The target is carnitinyl-CoA dehydratase.

Target sequence: MAYETMTLDVENHVARVTLSRPGKFNTMIMAFWQEMVDVFAEIERMPEVRAVVIASTGKHFTAGLDLGDFAGFIGAAQAGDPGRVREQLRLSVLEMQESFSVIEKCRVPVLVASQGGCIGGGVDLISAADMRYCTEDAWFCIQEINIGMTADVGTLQRLPHLIPSGLVRELAYTGRRMPAAEAHAAGLVNAVFPDQETMLAAVLEIAGEIASKAPLAVVGTKEMLNYTRDHPVADALNYMAVWQSGMLLSGDLMEAASANMQKRPPVFDDILPPRKVVRRAP

Starting minibinder sequence: ESFGGYTTDAERDDADQRALTLAFRLMAAAMITAGAAARELGGGAGERVIQEAFRLILQLMEAIEDFFDDPDAPDDELLRRIDALRDFIRRNRR

Predicted structure:
């Protein structure tokens, strides 16, 4: 599928989603919000994909929301009955939230490689990923407060699970930059690299290592980690027990054992694509 | 205000962020002002005020992009587009 704001490349069980408007600072135009949902729906139909890497090109990872599209939202918010327009706006915000929630809902791990500025909606995007990496020149900014907005597409809900709450509040209230060294020290990113080329090579290598593992076990691990974040431990342990009782006996378990006995790398079968009852329009 | 004259990557990123912040603030003020003026004027006159706001905003976006693409370029075009948007706000505010 051809996208306007990004590219999708699949190689060696790793899907690479690359934001591809570097001359426009990878701003999130209306097509971007739709294409995030569409690219993850496409990945969902690719059972050979075992990890996803989100990267970009150019000076900044993303400058966030597009200025012209934001002006359009302000114009529309002033047109018509305030109650109806506000209800419509709420629905639009929920749709924009889905553009990042698809990252979290993805069956396989999603890694982000961030260079330069990660601004506004960029922080919402990376907070939805499983793990983050950045360059030495990277910085992160909850820009919304600087323009009189409350961040509304995931940062305030997800970032407190990734870094200490007091730091989240400082960043969100001040709108200051968080440099790469601080992001690493706080735990937002797992590692910092000298440049984008080195970072991308390292992140693809980590994604490749994930892709070499039993894919059903990796899917289960992400499912359990996400469930545990939002539920009491006892409930999550019960779900884990049910999940394991259903999924333990698979071809992956037998292949892992066979490959080990034969002193060879395992070759796992692909997972199955979801069997959709409700289909999205093409 | 001035956005030129930096010599490090950190200073360039700071100038980029300051320009973007100002652009968003001016855009928001212009659209709110244009909306209020359009409601008062009504009809075709109201529509033309909204269209002018969008045109000026797009010109500011282009100036920002051009400045970022060549950081050695003077900031006079960027400042001119900022002033045009400020003039629009002043002309249309009650």

All structures and binding effects described here are computed predictions, not laboratory measurements.

## Asparagine at 17

What follows from changing Q to N at position 17, in the binder's first helix?

Computed binding goes down relative to the starting design, which is the initial baseline. Q17 lies against target W139 and R177 and hydrogen-bonds to target Q143 and R177, whereas the variant cannot be placed reliably on the target. Asparagine is one methylene shorter, so it may fall short of those partners while offering little nonpolar surface in compensation. Q17 stays.

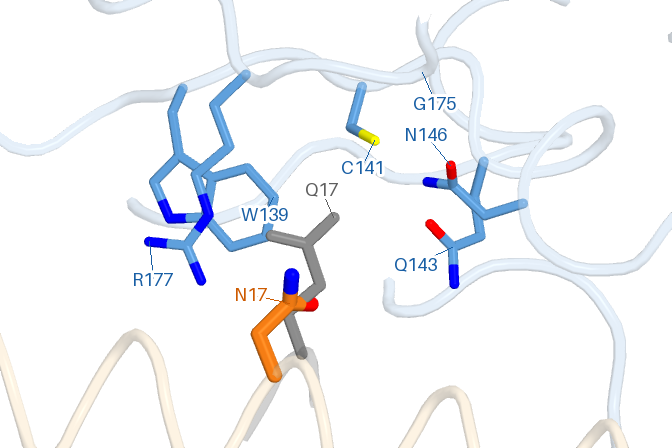
Q to N at position 17, overlaid on the baseline pose, with the old side chain in gray, the new one in orange and target residues including W139, Q143 and R177 in blue. Each close-up shows one of several predicted models, with close polar atoms joined by dashes; only those that persist from model to model count as bonds in the text.

## Aspartate at 17

How does the binder fare with Q to D at position 17?

The substitution is predicted to be damaging. Aspartate could in principle pair with target R177, but no dependable bound arrangement emerges. Like asparagine, it is short and polar, and probably reproduces neither the hydrogen bonds nor the packing of glutamine. The baseline is unchanged.

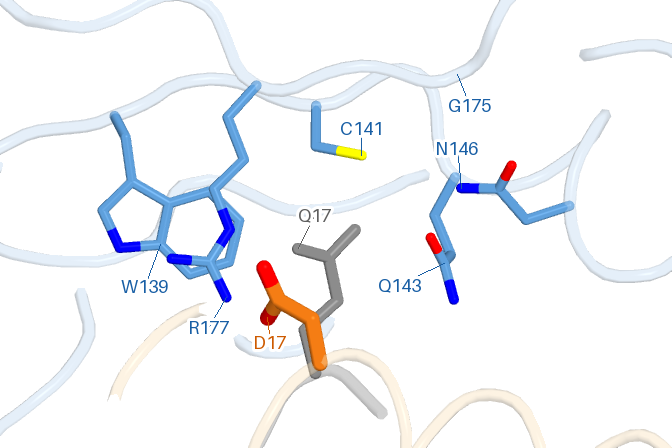
Q to D at position 17, overlaid on the baseline pose beside target W139, Q143 and R177.

## Tryptophan at 27

Farther along the first helix, what does M to W at position 27 do?

Predicted binding is weaker. M27 rests on a nonpolar helical patch of the target formed by L67, F70, A71 and I74; with tryptophan, the binder's placement becomes uncertain. Both side chains are hydrophobic, so the likely difficulty is a lack of room for a large, rigid ring system. The variant is set aside.

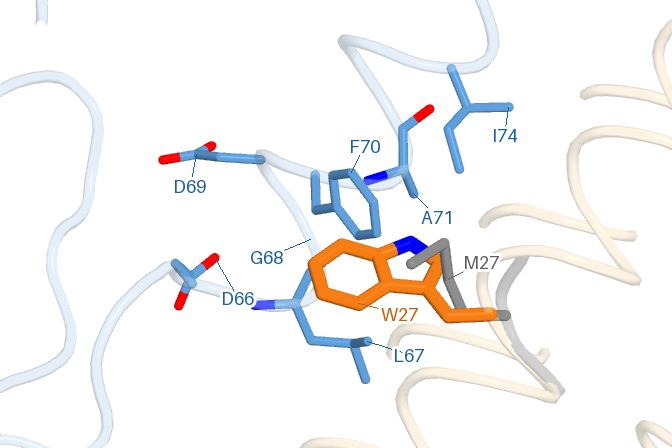
M to W at position 27, overlaid on the baseline pose with target L67, F70, A71 and I74.

## Valine at 24

What is the effect of F to V at position 24, also in the first helix?

Computed binding goes down. The F24 ring sits against target L67, F70 and I147, and the valine variant yields no trustworthy model of the complex. Valine is probably too small to span those three residues, and its beta-branched shape is also less suited to a helix. F24 is retained.

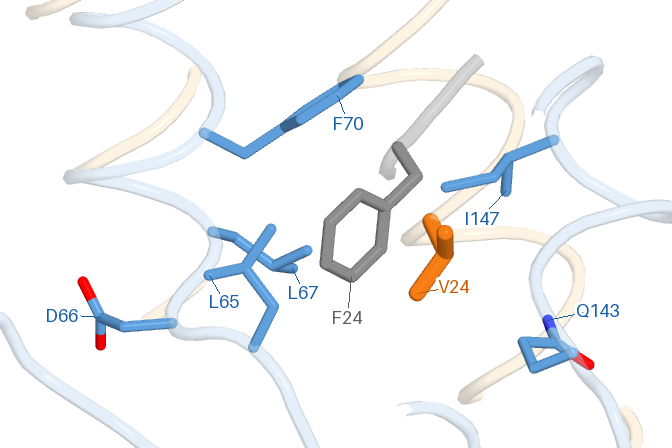
F to V at position 24, with target L67, F70 and I147.

## Leucine at 14

Near the start of the first helix, what comes of D to L at position 14?

This change is predicted to be damaging. D14 only grazes target R177, and the leucine variant has no well-defined position on the target. So light a contact does not explain the result, although a negative charge near that arginine may matter. The baseline keeps D14.

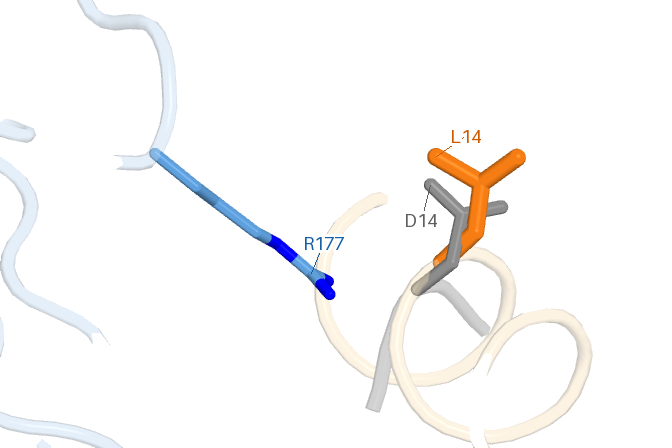
D to L at position 14, overlaid on the baseline pose next to target R177.

## Arginine at 61

In the binder's second helix, what happens with M to R at position 61?

Computed binding goes up by a large margin. M61 lies against target L67 and G68. R61 keeps the L67 contact and trades G68 for target D66, with which it forms a salt bridge. Arginine plausibly suits this spot because its hydrocarbon stem can cover the leucine while its charged tip pairs with the neighboring acid.

Elsewhere, binder R12 meets target K59, binder E65 meets target F25, and binder Q17 adds a hydrogen bond to the backbone of target G175. Binder D13 loses a backbone hydrogen bond with target R177. This variant becomes the baseline.

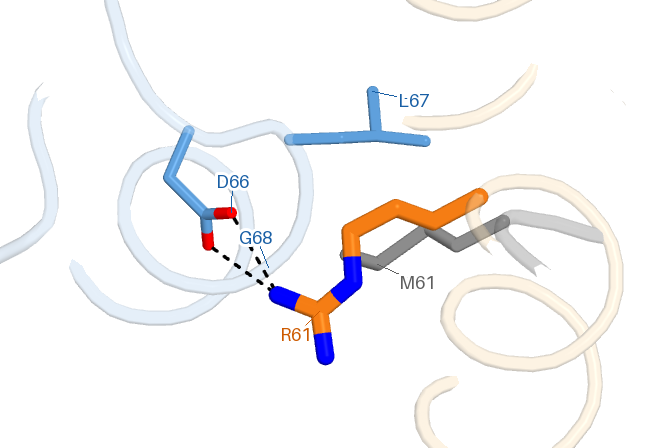
M to R at position 61, with target D66, L67 and G68.

## Phenylalanine at 16

Back in the first helix, how does D to F at position 16 compare?

Predicted binding is stronger. D16 forms a salt bridge with target K59 and a hydrogen bond to target H60. F16 gives up both and settles against target F25, H60, A63 and I119, a largely nonpolar group that seems better matched by an aromatic ring than by an acid.

Target K59 now pairs with binder D13, which may offset the lost salt bridge, although a backbone hydrogen bond between binder F68 and that lysine disappears. F16 joins R61 in the baseline.

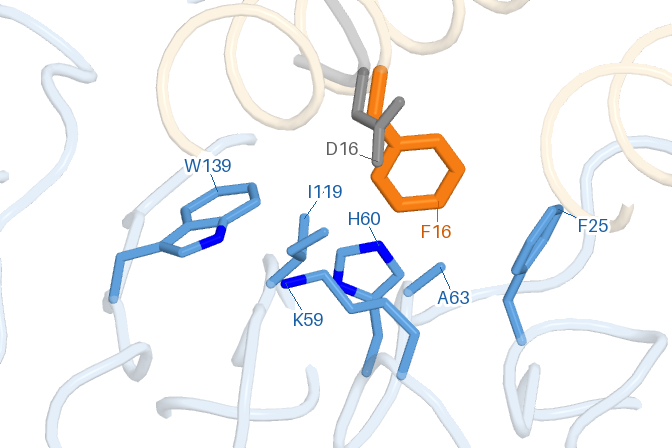
D to F at position 16, with target F25, K59, H60, A63 and I119.

## Asparagine at 39

At the far end of the first helix, what does R to N at position 39 do?

It is predicted to be tolerated, with binding about the same. R39 just brushes target Q78, and N39 makes no consistent contact with the target, suggesting that the arginine contributes little. The baseline keeps R39.

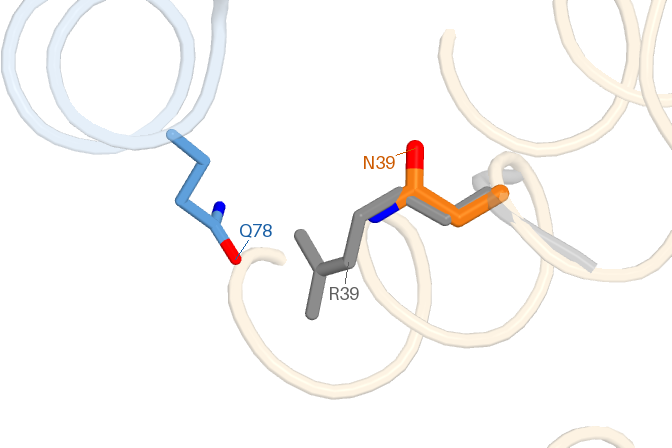
R to N at position 39, with target Q78.

## Glutamate at 16

What results from F to E at position 16 of the binder?

Predicted binding is weaker. E16 still touches target F25 and H60 and hydrogen-bonds to the histidine, but it lacks the ring's contacts with target A63 and I119. Binder D13 regains its backbone hydrogen bond with target R177, without making up the difference. Both acids trail phenylalanine here, which points to nonpolar coverage being worth more than a polar bond. F16 stays.

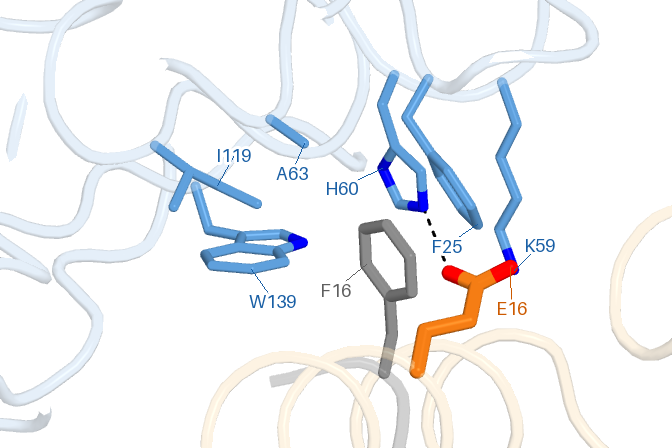
F to E at position 16, with target F25, H60, A63 and I119.

## Alanine at 27

How does the binder respond to M to A at position 27?

The substitution is predicted to be advantageous. Methionine contacts target L67, F70, A71 and I74, while alanine touches only F70, which binder A28 now meets as well. A small, helix-favoring residue may let the first helix sit more snugly against that ring. This reading also fits the tryptophan variant, and it cautions against judging a side chain by how much it touches. A27 enters the baseline alongside F16 and R61.

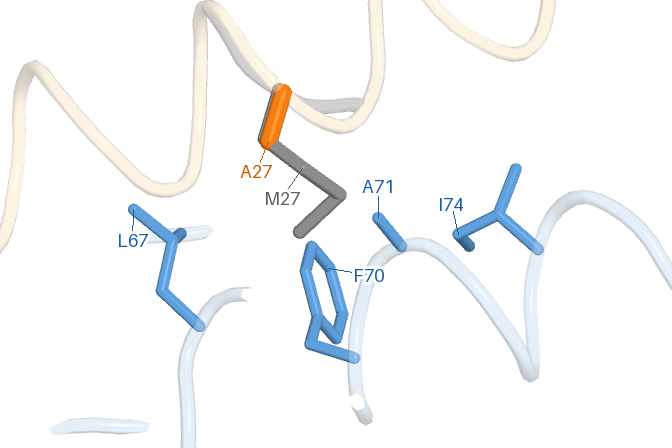
M to A at position 27, with target L67, F70, A71 and I74.

## Serine at 69

At the end of the second helix, what is the effect of D to S at position 69?

Computed binding is essentially unchanged. D69 skims target G23, and S69 makes similarly faint contact with target G23 and F25. Binder I64 loses its contact with F25 at no evident cost. Position 69 appears peripheral, and the substitution is not carried forward.

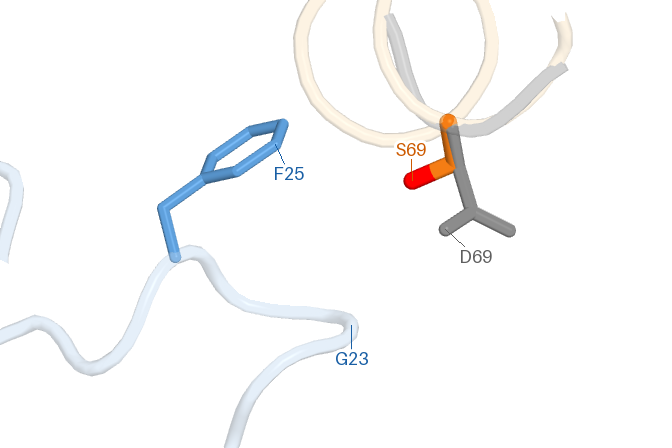
D to S at position 69, with target G23 and F25.

## Arginine at 65

One turn earlier in that helix, what follows from E to R at position 65?

The charge reversal is predicted to be tolerated, with no clear gain. E65 lies against target K24 and F25 and forms a salt bridge with K24. R65 keeps that packing and pairs with target D66 instead, but it brings positive charge close to target R21 and K24. Binder R61 also loses its packing against D66, as binder I64 does against F25. The gains and costs may roughly cancel, and E65 remains.

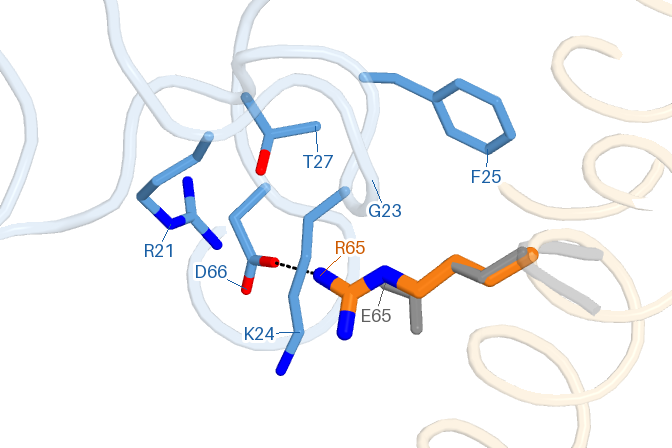
E to R at position 65, with target R21, K24, F25 and D66.

## Leucine at 17

What does Q to L at position 17 do for the binder?

Predicted binding stays about level. In this baseline, Q17 rests on target R177 and hydrogen-bonds to target Q143, R177 and the G175 backbone. L17 replaces those bonds with packing against target W139, C141, Q143 and R177. Binder A10 gains a backbone hydrogen bond with R177, while binder I64 parts from target F25.

Leucine is similar in size to asparagine and aspartate, so length alone cannot explain their results. The site seems to accept either a polar group with enough reach or a nonpolar one that packs well. The baseline keeps Q17.

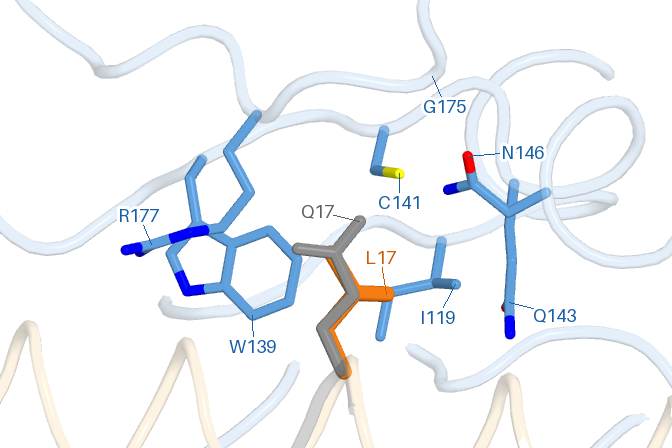
Q to L at position 17, with target W139, C141, Q143 and R177.

## Proline at 39

How does R to P at position 39 of the binder fare?

Computed binding holds steady. The glancing contact of R39 with target Q78 is lost, and P39 finds no lasting partner. Proline usually disrupts helices, but here it may do little harm because it lies near the helix end, outside the main interface. The substitution is not adopted.

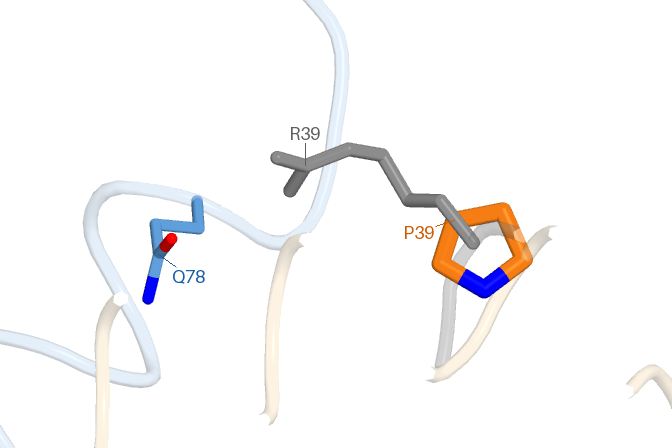
R to P at position 39, with target Q78.

## The resulting design

The best design overall combines M to R at position 61, D to F at position 16 and M to A at position 27. Its predicted binding is far stronger than that of the starting design, and its interface is modelled with confidence.

Final sequence: ESFGGYTTDAERDDAFQRALTLAFRLAAAAMITAGAAARELGGGAGERVIQEAFRLILQLREAIEDFFDDPDAPDDELLRRIDALRDFIRRNRR

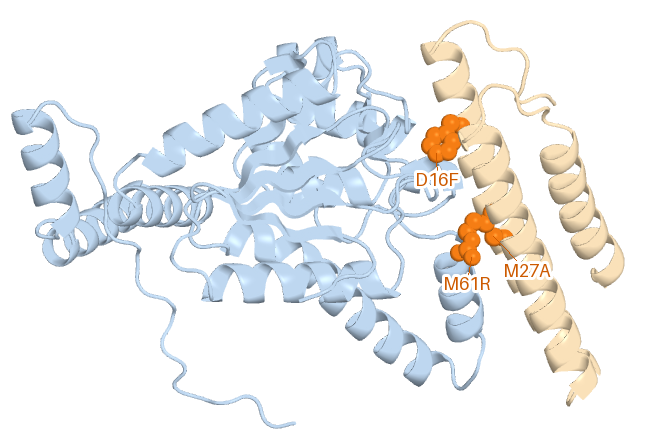
The whole final complex, with the target in pale blue, the binder in pale orange and the side chains that differ from the start as orange spheres.

On the binder's first helix, the predictions favor an aromatic ring at 16 against target F25, H60, A63 and I119, another at 24 against target L67, F70 and I147, and a small residue at 27 beside F70. Position 17 takes glutamine or leucine. Position 14 favors aspartate over leucine, and in the final model it forms a salt bridge with target R177. On the second helix, arginine at 61, paired with target D66, brings the largest predicted gain.

Binder D13, T21 and R25 add polar contacts, and M31, F54, I57, I64 and F68 add nonpolar packing, though no variant tests them. Positions 39, 65 and 69 tolerate the substitutions tried. The predictions argue against an acid at 16, a short polar side chain at 17, a small one such as valine at 24, and bulk at 27.